# Designing a minibinder against a single-stranded DNA-binding protein

The target is a single-stranded DNA-binding protein from Sutterellaceae.

Target sequence: MNDYTPFNNAIVVYKEATVSQIVPKSGPRAGQKTSVVEFKAYRPEFEKKADGTFEKKDSKFFTVQYYGSEVSAKRIAAGIKEGMTLEVRGEVREKQFTGKDGKTMTENVIAAKGIAVSLNQPGLEVQFTKQKQQQKGQER

The starting design is a helical minibinder of 66 residues: MIEMIEQIVASLSPKYRREAKKIIKRLQKAGFDDYDSIMYAYAALDGLENGNPDAYTALMKFLEEQ

A model of the two together, with the target as the first chain:
């Protein structure tokens, strides 16, 4: 069993998120419905050369998983669109699986604890809707 | 399978690679660091090349406003 390694990096979504329900068969949540948000993302790798140009390296690819309530999962999934850059915090592990041709393949799986956007991302407009939890004790 | 996905996402055609370099420079001049400039440029152009222009359109509008 591989240990999880801390992860906190920007990654680019290349497939929109899906939401599914699972009922774990063992562990502390056994028998409890748990929602899973899953999406695919990549992290481009580059080397900056002395002349200011960039050499492209192989990208790393990830399956990102977030476990939560149905309400939280649906809200998170609705905000994730192909082409977005997300800052994801959590833990990453390498998993191996057998491909159709019998070859061993590697998958990087992130167990996400936080999923955020940078407000400076070009084309991003962020709204904080006052009808939501704002009436819950808004400071101003 | 993973290798094929990496090729699709990382294998911009030569014209988009040249455009990426120009966009990266513009983002750097707008105050983005090297890594963010690369990330945003490639995300936009990869989407454009694969049939989703949304990120590219937003990026170009942003750059025109700078």
């Amino acid at each position: 069993m591989n240990d999880y390694t801390p992860f906190n990096n920007a990654i680019v979504v290349y497939k929109e998120a899906t939401v599914s329900q699972i009922v774990p068969k063992s562990g502390p949540r056994a028998g409890q419905k748990t929602s899973v948000v899953e999406f695919k993302a990549y992290r481009p790798e580059f080397e900056k050369k002395a002349d200011g140009t960039f050499e492209k390296k192989d990208s790393k690819f990830f399956t990102v998983q977030y476990y939560g309530s149905e309400v939280s999962a649906k809200r998170i999934a609705a905000g994730i669109k192909e082409g977005m850059t997300l800052e994801v915090r959590g833990e990453v592990r390498e998993k191996q699986f057998t491909g159709k041709d019998g070859k061993t393949m590697t998958e990087n799986v992130i167990a996400a604890k936080g999923i955020a956007v940078s407000l400076n991302q070009p084309g991003l407009e962020v709204q904080f809707t006052k009808q939501k939890q704002q009436q819950k004790g808004q400071e101003r | 399978m993973i290798e094929m996905i990496e090729q699709i996402v990382a294998s911009l055609s030569p014209k988009y690679r040249r455009e990426a370099k120009k966009i990266i420079k513009r983002l750097q001049k707008a105050g983005f660091d090297d890594y963010d400039s690369i990330m945003y440029a490639y995300a936009a152009l990869d989407g454009l090349e694969n049939g989703n222009p949304d990120a590219y359109t937003a990026l170009m509008k942003f750059l025109e406003e700078q």

The target site spans strand residues, including Ala10, Val12, Tyr14, Tyr42, Phe46, Phe54, Lys56, Phe61, Gly83 and Thr85, and loop residues, including Pro44, Glu82 and Asn120 to Gly123.

All structures and binding effects here are computed predictions, not experimental measurements. Each round mutates the best binder so far, called the reference, and is compared with it. The first reference is the starting design, which cannot be placed reliably on the target.

## 1. A58N

What is the predicted binding consequence of A58N?

Result: None. With either alanine or asparagine at this helix 4 position, the binder's placement is uncertain, so there are no contacts to interpret. The reference stays.

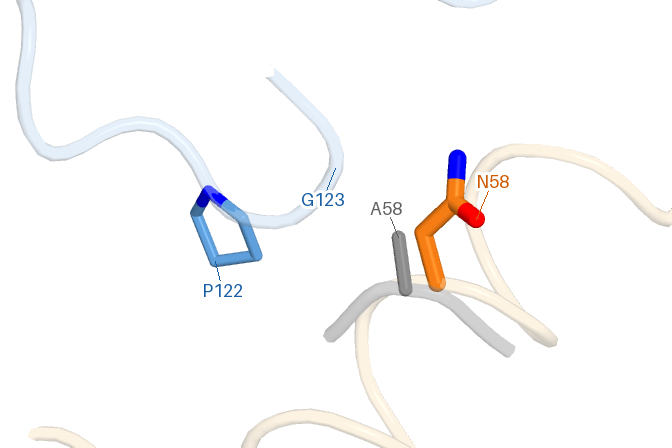
A58N near target Pro122 and Gly123, with the old side chain gray, the new one orange and target residues blue. Only one of the repeated predictions is pictured each time, with dashes for its possible hydrogen bonds; the text follows the consensus of the predictions, so the two can differ.

## 2. E6S

How does predicted binding shift, if at all, with E6S?

Result: It hardly shifts. Trading a charged glutamate in helix 1 for a small serine leaves the binder without a dependable pose, and the mutation is dropped.

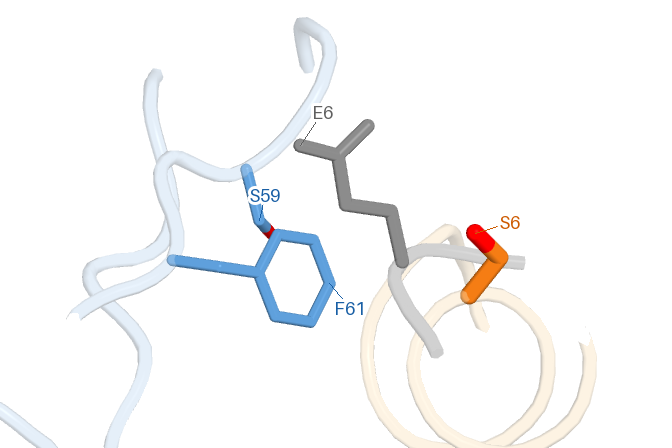
E6S with target Ser59 and Phe61.

## 3. I38L+M39F

Is I38L+M39F enhancing, neutral or detrimental for modelled affinity?

Result: Enhancing. The binder now takes a defined pose. On helix 3, Leu38 rests against target Phe46 and Phe54, while Phe39 meets target Ala10, Ile11, Val12, Pro44 and Thr85. A rigid ring may fill this largely nonpolar patch better than flexible methionine, though the round cannot divide credit between the mutations. Both enter the new reference.

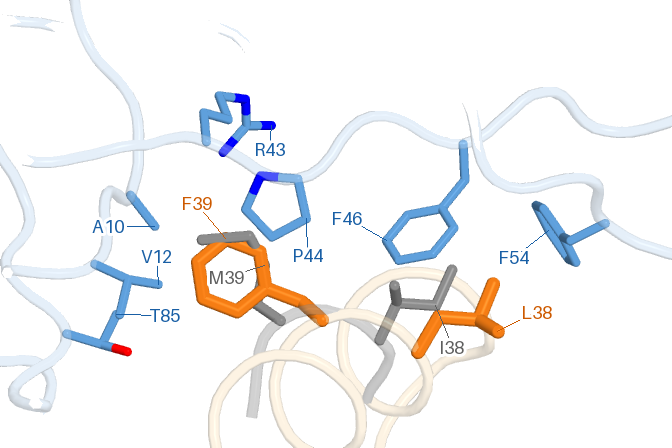
I38L+M39F with target Ala10, Val12, Arg43, Pro44, Phe46, Phe54 and Thr85.

## 4. I2L+A55L

Which word describes the computed binding consequence of I2L+A55L?

Result: Decline. In the reference, Ile2 in helix 1 grazes target Met105 and Thr106, and Ala55 in helix 4 grazes target Gly83. The variant loses its reliable placement and is discarded. Leucine may be too bulky beside Gly83, but either mutation could be responsible.

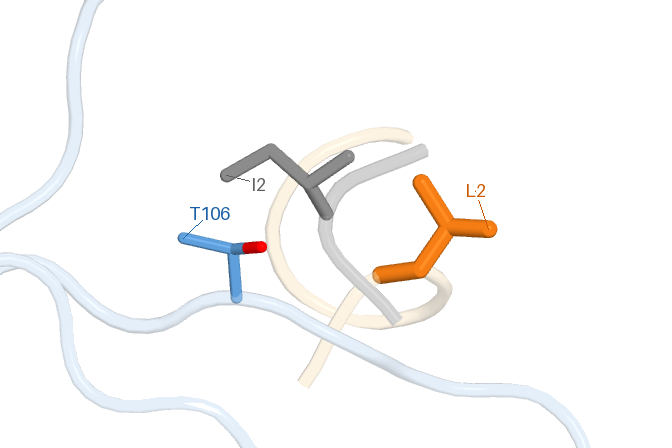
I2L near target Thr106, with the variant laid onto the earlier pose.

## 5. I2T+F62Y

Does modelled binding shift with I2T+F62Y?

Result: It stays about level. Thr2 makes no lasting target contact. In helix 4, Tyr62 keeps phenylalanine's contact with target Pro122 and adds Gly123, while binder Ile5 loses target Phe61. These small changes may offset each other, and the reference stands.

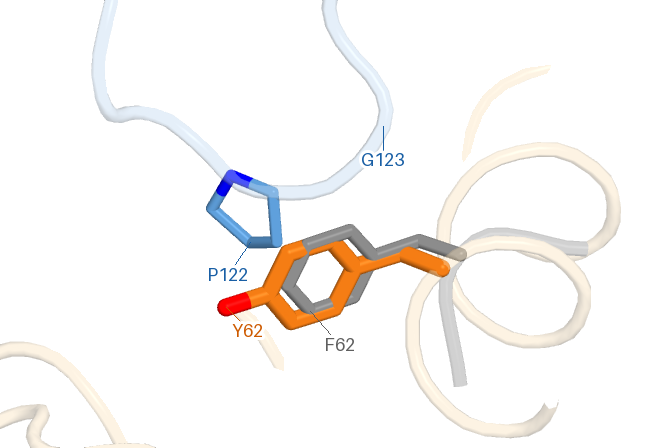
F62Y with target Pro122 and Gly123.

## 6. I2T+A55H

How is the predicted effect of I2T+A55H on affinity best classified?

Result: Detrimental. The light contacts of binder Ile2 and Ala55 give way to an uncertain pose, and the pair is dropped. Since I2T appears tolerated in round 5, suspicion falls on the histidine beside target Gly83.

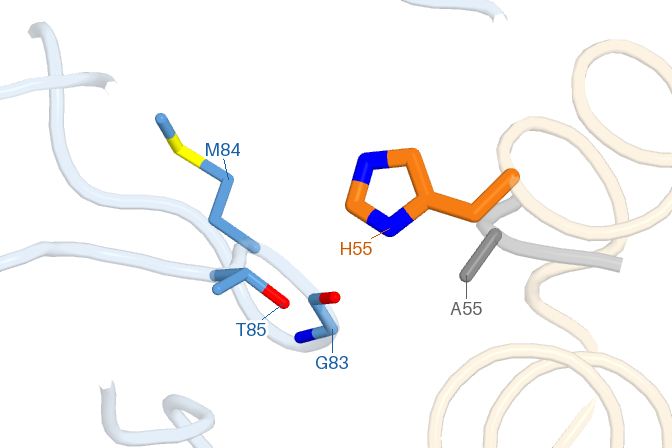
A55H with target Gly83, Met84 and Thr85.

## 7. L27V+Y40R

What does L27V+Y40R mean for predicted binding?

Result: Decline. Leu27 in helix 2 and Tyr40 in helix 3 both lean on target Pro122, with Tyr40 also reaching Thr85 and Gln121. The variant has no trustworthy pose and is set aside. Shortening one side chain and charging the other probably disturbs the packing around the proline, though their separate effects are unknown.

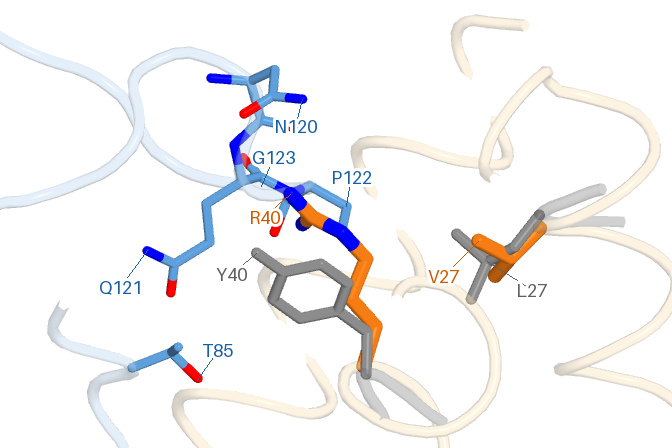
L27V+Y40R laid onto the earlier pose, with target Thr85, Asn120, Gln121, Pro122 and Gly123.

## 8. A55H

Which way, if any, does computed binding move with A55H alone?

Result: It moves downward. This mutation by itself unsettles the pose, supporting the suspicion from round 6. Target Gly83 has no side chain, so binder Ala55 approaches backbone, where an imidazole ring probably lacks room. Alanine stays.

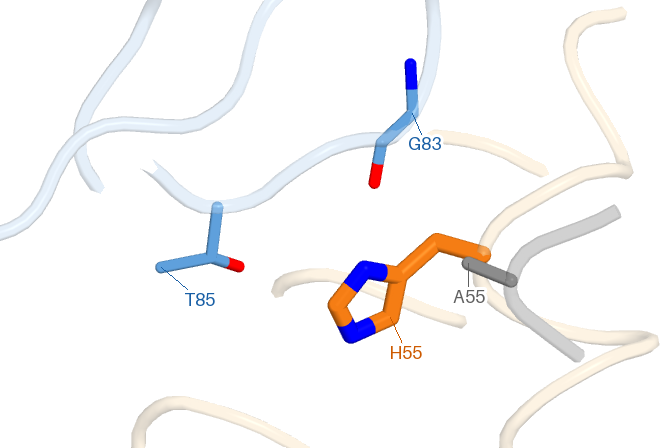
A55H with target Gly83 and Thr85.

## 9. D54A

For predicted affinity, is D54A enhancing, neutral or detrimental?

Result: Detrimental. Asp54 in helix 4 has no consistent target partner in the reference, yet with alanine the binder's placement becomes uncertain. The contacts do not explain this loss. Aspartate is retained.

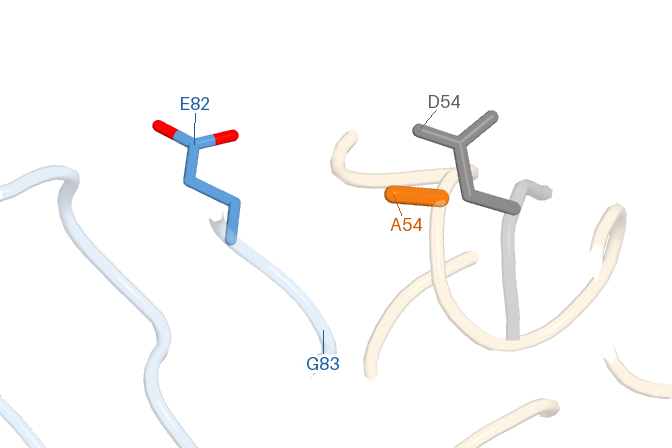
D54A with target Glu82 and Gly83.

## 10. F39A

What, briefly, is the modelled binding consequence of F39A?

Result: Steep decline. A methyl group cannot cover the surface that binder Phe39 spans across target Ala10, Ile11, Val12, Pro44 and Thr85, and the defined pose is lost. This single mutation suggests that the ring is an anchor. Phe39 remains.

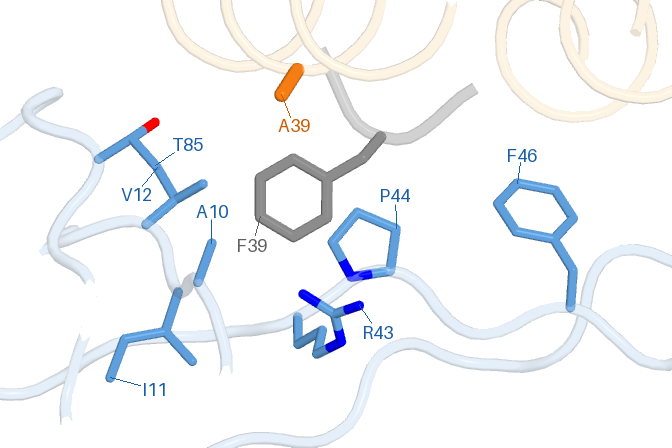
F39A with target Ala10, Ile11, Val12, Arg43, Pro44, Phe46 and Thr85.

## 11. V9A+S11A

How is binding expected to shift, if at all, with V9A+S11A?

Result: It barely moves. In helix 1, position 9 gives up its contacts with target Tyr42 and Phe61, while position 11 has no steady partner either way. Elsewhere, binder Asn52 gains a hydrogen bond to target Glu82 and binder Ala55 settles against target Gly83, perhaps compensating. Neither mutation is carried forward.

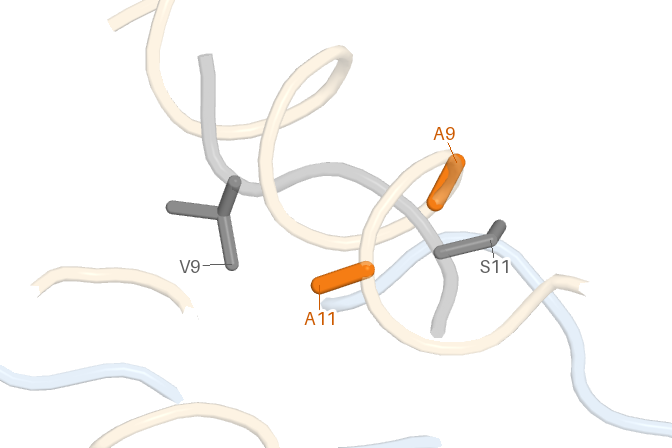
V9A+S11A with the old binder laid onto the new pose and no target residue near enough to draw.

## 12. A43W+A55L

Does A43W+A55L count as enhancing, neutral or detrimental for computed affinity?

Result: Strongly detrimental. Ala43 in helix 3 sits against target Val12, and Ala55 lies near target Gly83. Enlarging both leaves no reliable pose, plausibly because the bulk holds the helices away from the target's strands. The tryptophan's own share is not isolated, and both alanines stay.

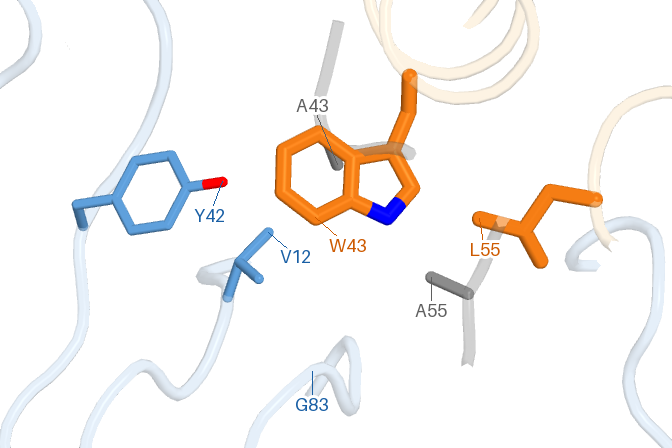
A43W+A55L with target Val12, Tyr42 and Gly83.

## 13. Y40E

How would you sum up the predicted binding consequence of Y40E?

Result: Sharp decline. Binder Tyr40 lies against target Thr85, Gln121 and Pro122, whereas the glutamate variant cannot be placed with confidence. Designs with either charge here, counting the arginine in round 7, fare worse, suggesting that this patch prefers a broad, neutral ring. Tyr40 is kept.

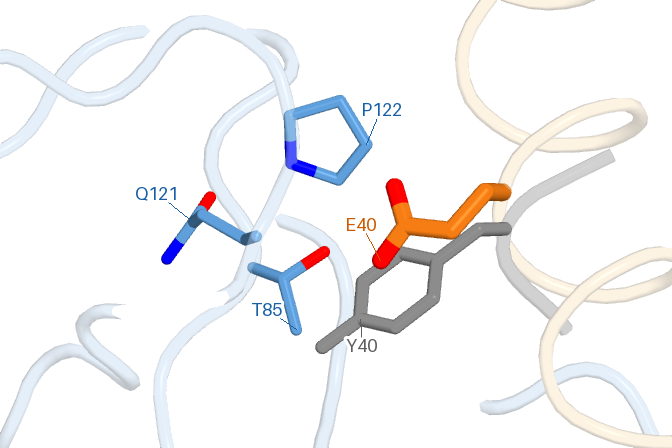
Y40E with target Thr85, Gln121 and Pro122.

## 14. M1K+F32I

Is there a shift in modelled binding with M1K+F32I?

Result: It shifts downward. Both positions lie in binder loops, where Met1 brushes target Met105 and Phe32 rests on target Asn120 and Pro122. The variant's pose is uncertain, and it is dropped. Losing the flat ring seems the likelier cause, but the lysine cannot be excluded.

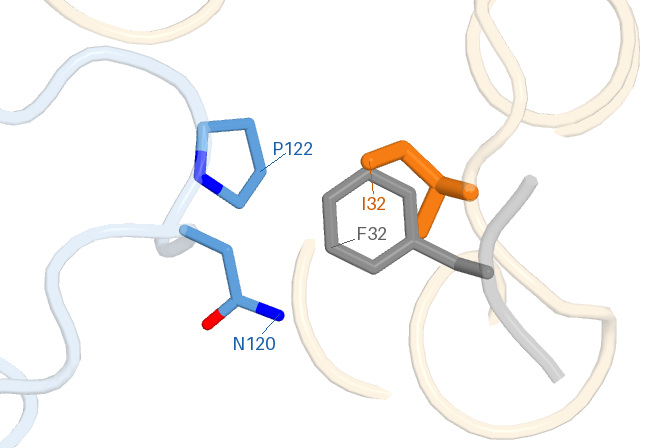
F32I with target Asn120 and Pro122.

## 15. F32Y

Is the predicted effect of F32Y on affinity enhancing, neutral or detrimental?

Result: Enhancing. Tyr32 keeps a ring against target Pro122 and adds a hydrogen bond to the backbone of target Asn120. Binder Phe62 also gains contact with target Gly123. The added hydroxyl probably supplies a polar link without sacrificing packing. This variant becomes the reference.

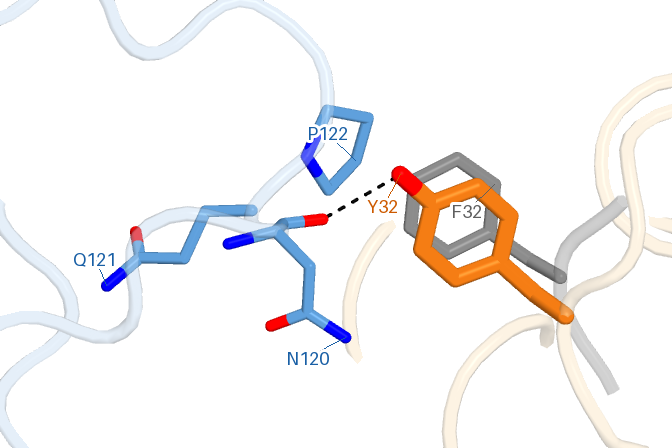
F32Y with target Asn120, Gln121 and Pro122.

## 16. N52F

In brief, what is the computed binding consequence of N52F?

Result: Large improvement. In a binder loop, Asn52 hydrogen-bonds to the backbone of target Glu82; Phe52 instead lies against target Tyr14 and Phe61. Covering these aromatic rings is plausibly worth more than the lost bond.

The pose also shifts, which may contribute. Binder Ile8 leaves target Tyr14, Tyr42 and Phe61 for Phe54. Binder Ala43 gains a backbone hydrogen bond to target Tyr42, and binder Asp46 forms a salt bridge with target Lys56. N52F joins the reference.

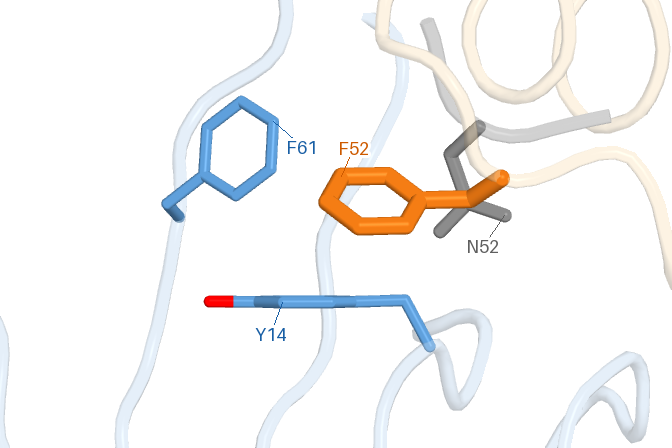
N52F with target Tyr14 and Phe61, the old binder laid onto the new pose.

## 17. F52L+A55S

How does predicted binding change, if at all, with F52L+A55S?

Result: It falls steeply. Leu52 still reaches target Tyr14 and Phe61 and adds Tyr42. Ala55 now sits snugly against target Gly83, whereas Ser55 only skims target Val12, Tyr42 and Gly83. Binder Ala43 gains contact with target Pro44, but binder Gly47 loses its backbone hydrogen bond to target Tyr42. Lost aromatic packing, a hydroxyl in a tight space, or both could explain the fall. Neither mutation is kept.

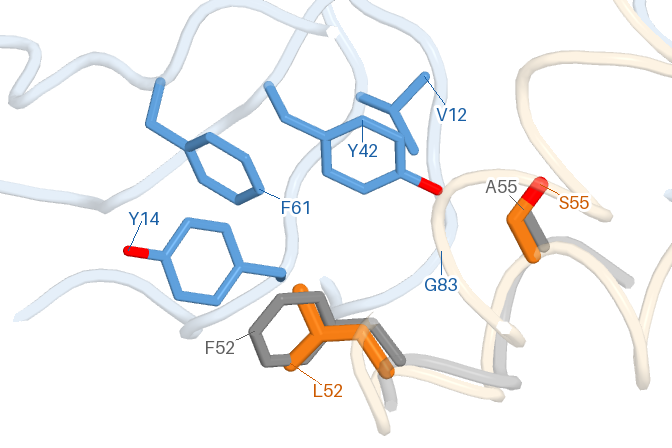
F52L+A55S with target Val12, Tyr14, Tyr42, Phe61 and Gly83.

## The best design

The best design carries F32Y+I38L+M39F+N52F. It is predicted to bind far better than the start, with a confidently modelled interface.

Final sequence: MIEMIEQIVASLSPKYRREAKKIIKRLQKAGYDDYDSLFYAYAALDGLENGFPDAYTALMKFLEEQ

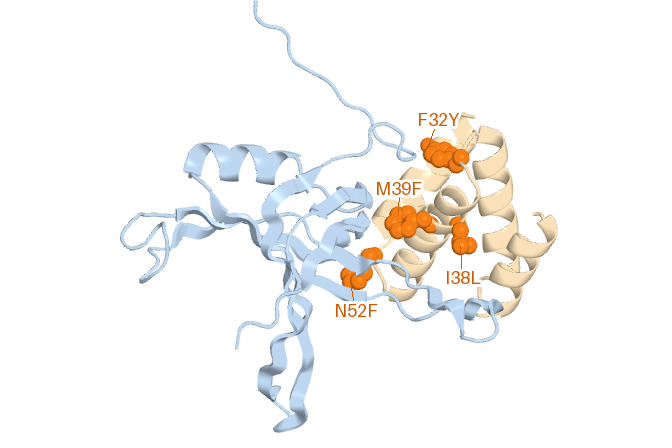
The whole final complex, with the target pale blue, the binder pale orange and side chains that differ from the start as orange spheres.

## What does this target want from a binder?

The predictions favor aromatic side chains on three patches. Binder Phe39 covers target Ala10, Pro44 and Thr85, with neighboring Leu38 against target Phe46. Binder Tyr40 and Tyr32 gather around target Pro122, and Tyr32 also bonds to the backbone of target Asn120. Binder Phe52 meets target Tyr14 and Phe61.

Between these patches, the favored design keeps small residues: Ala43 and Gly47, whose backbones bond to target Tyr42, and Ala55 against target Gly83. Binder Asp46 pairs with target Lys56, though it is never tested by mutation. Aspartate is favored over alanine at binder position 54 for unclear reasons, even though it ends up near the like charge of target Glu82.

The predictions argue against removing the ring at binder position 39, placing a charge at 40 or adding bulk at 55. Paired mutations also caution, less directly, against enlarging Ala43 or replacing the rings at 32 and 52 with aliphatic side chains.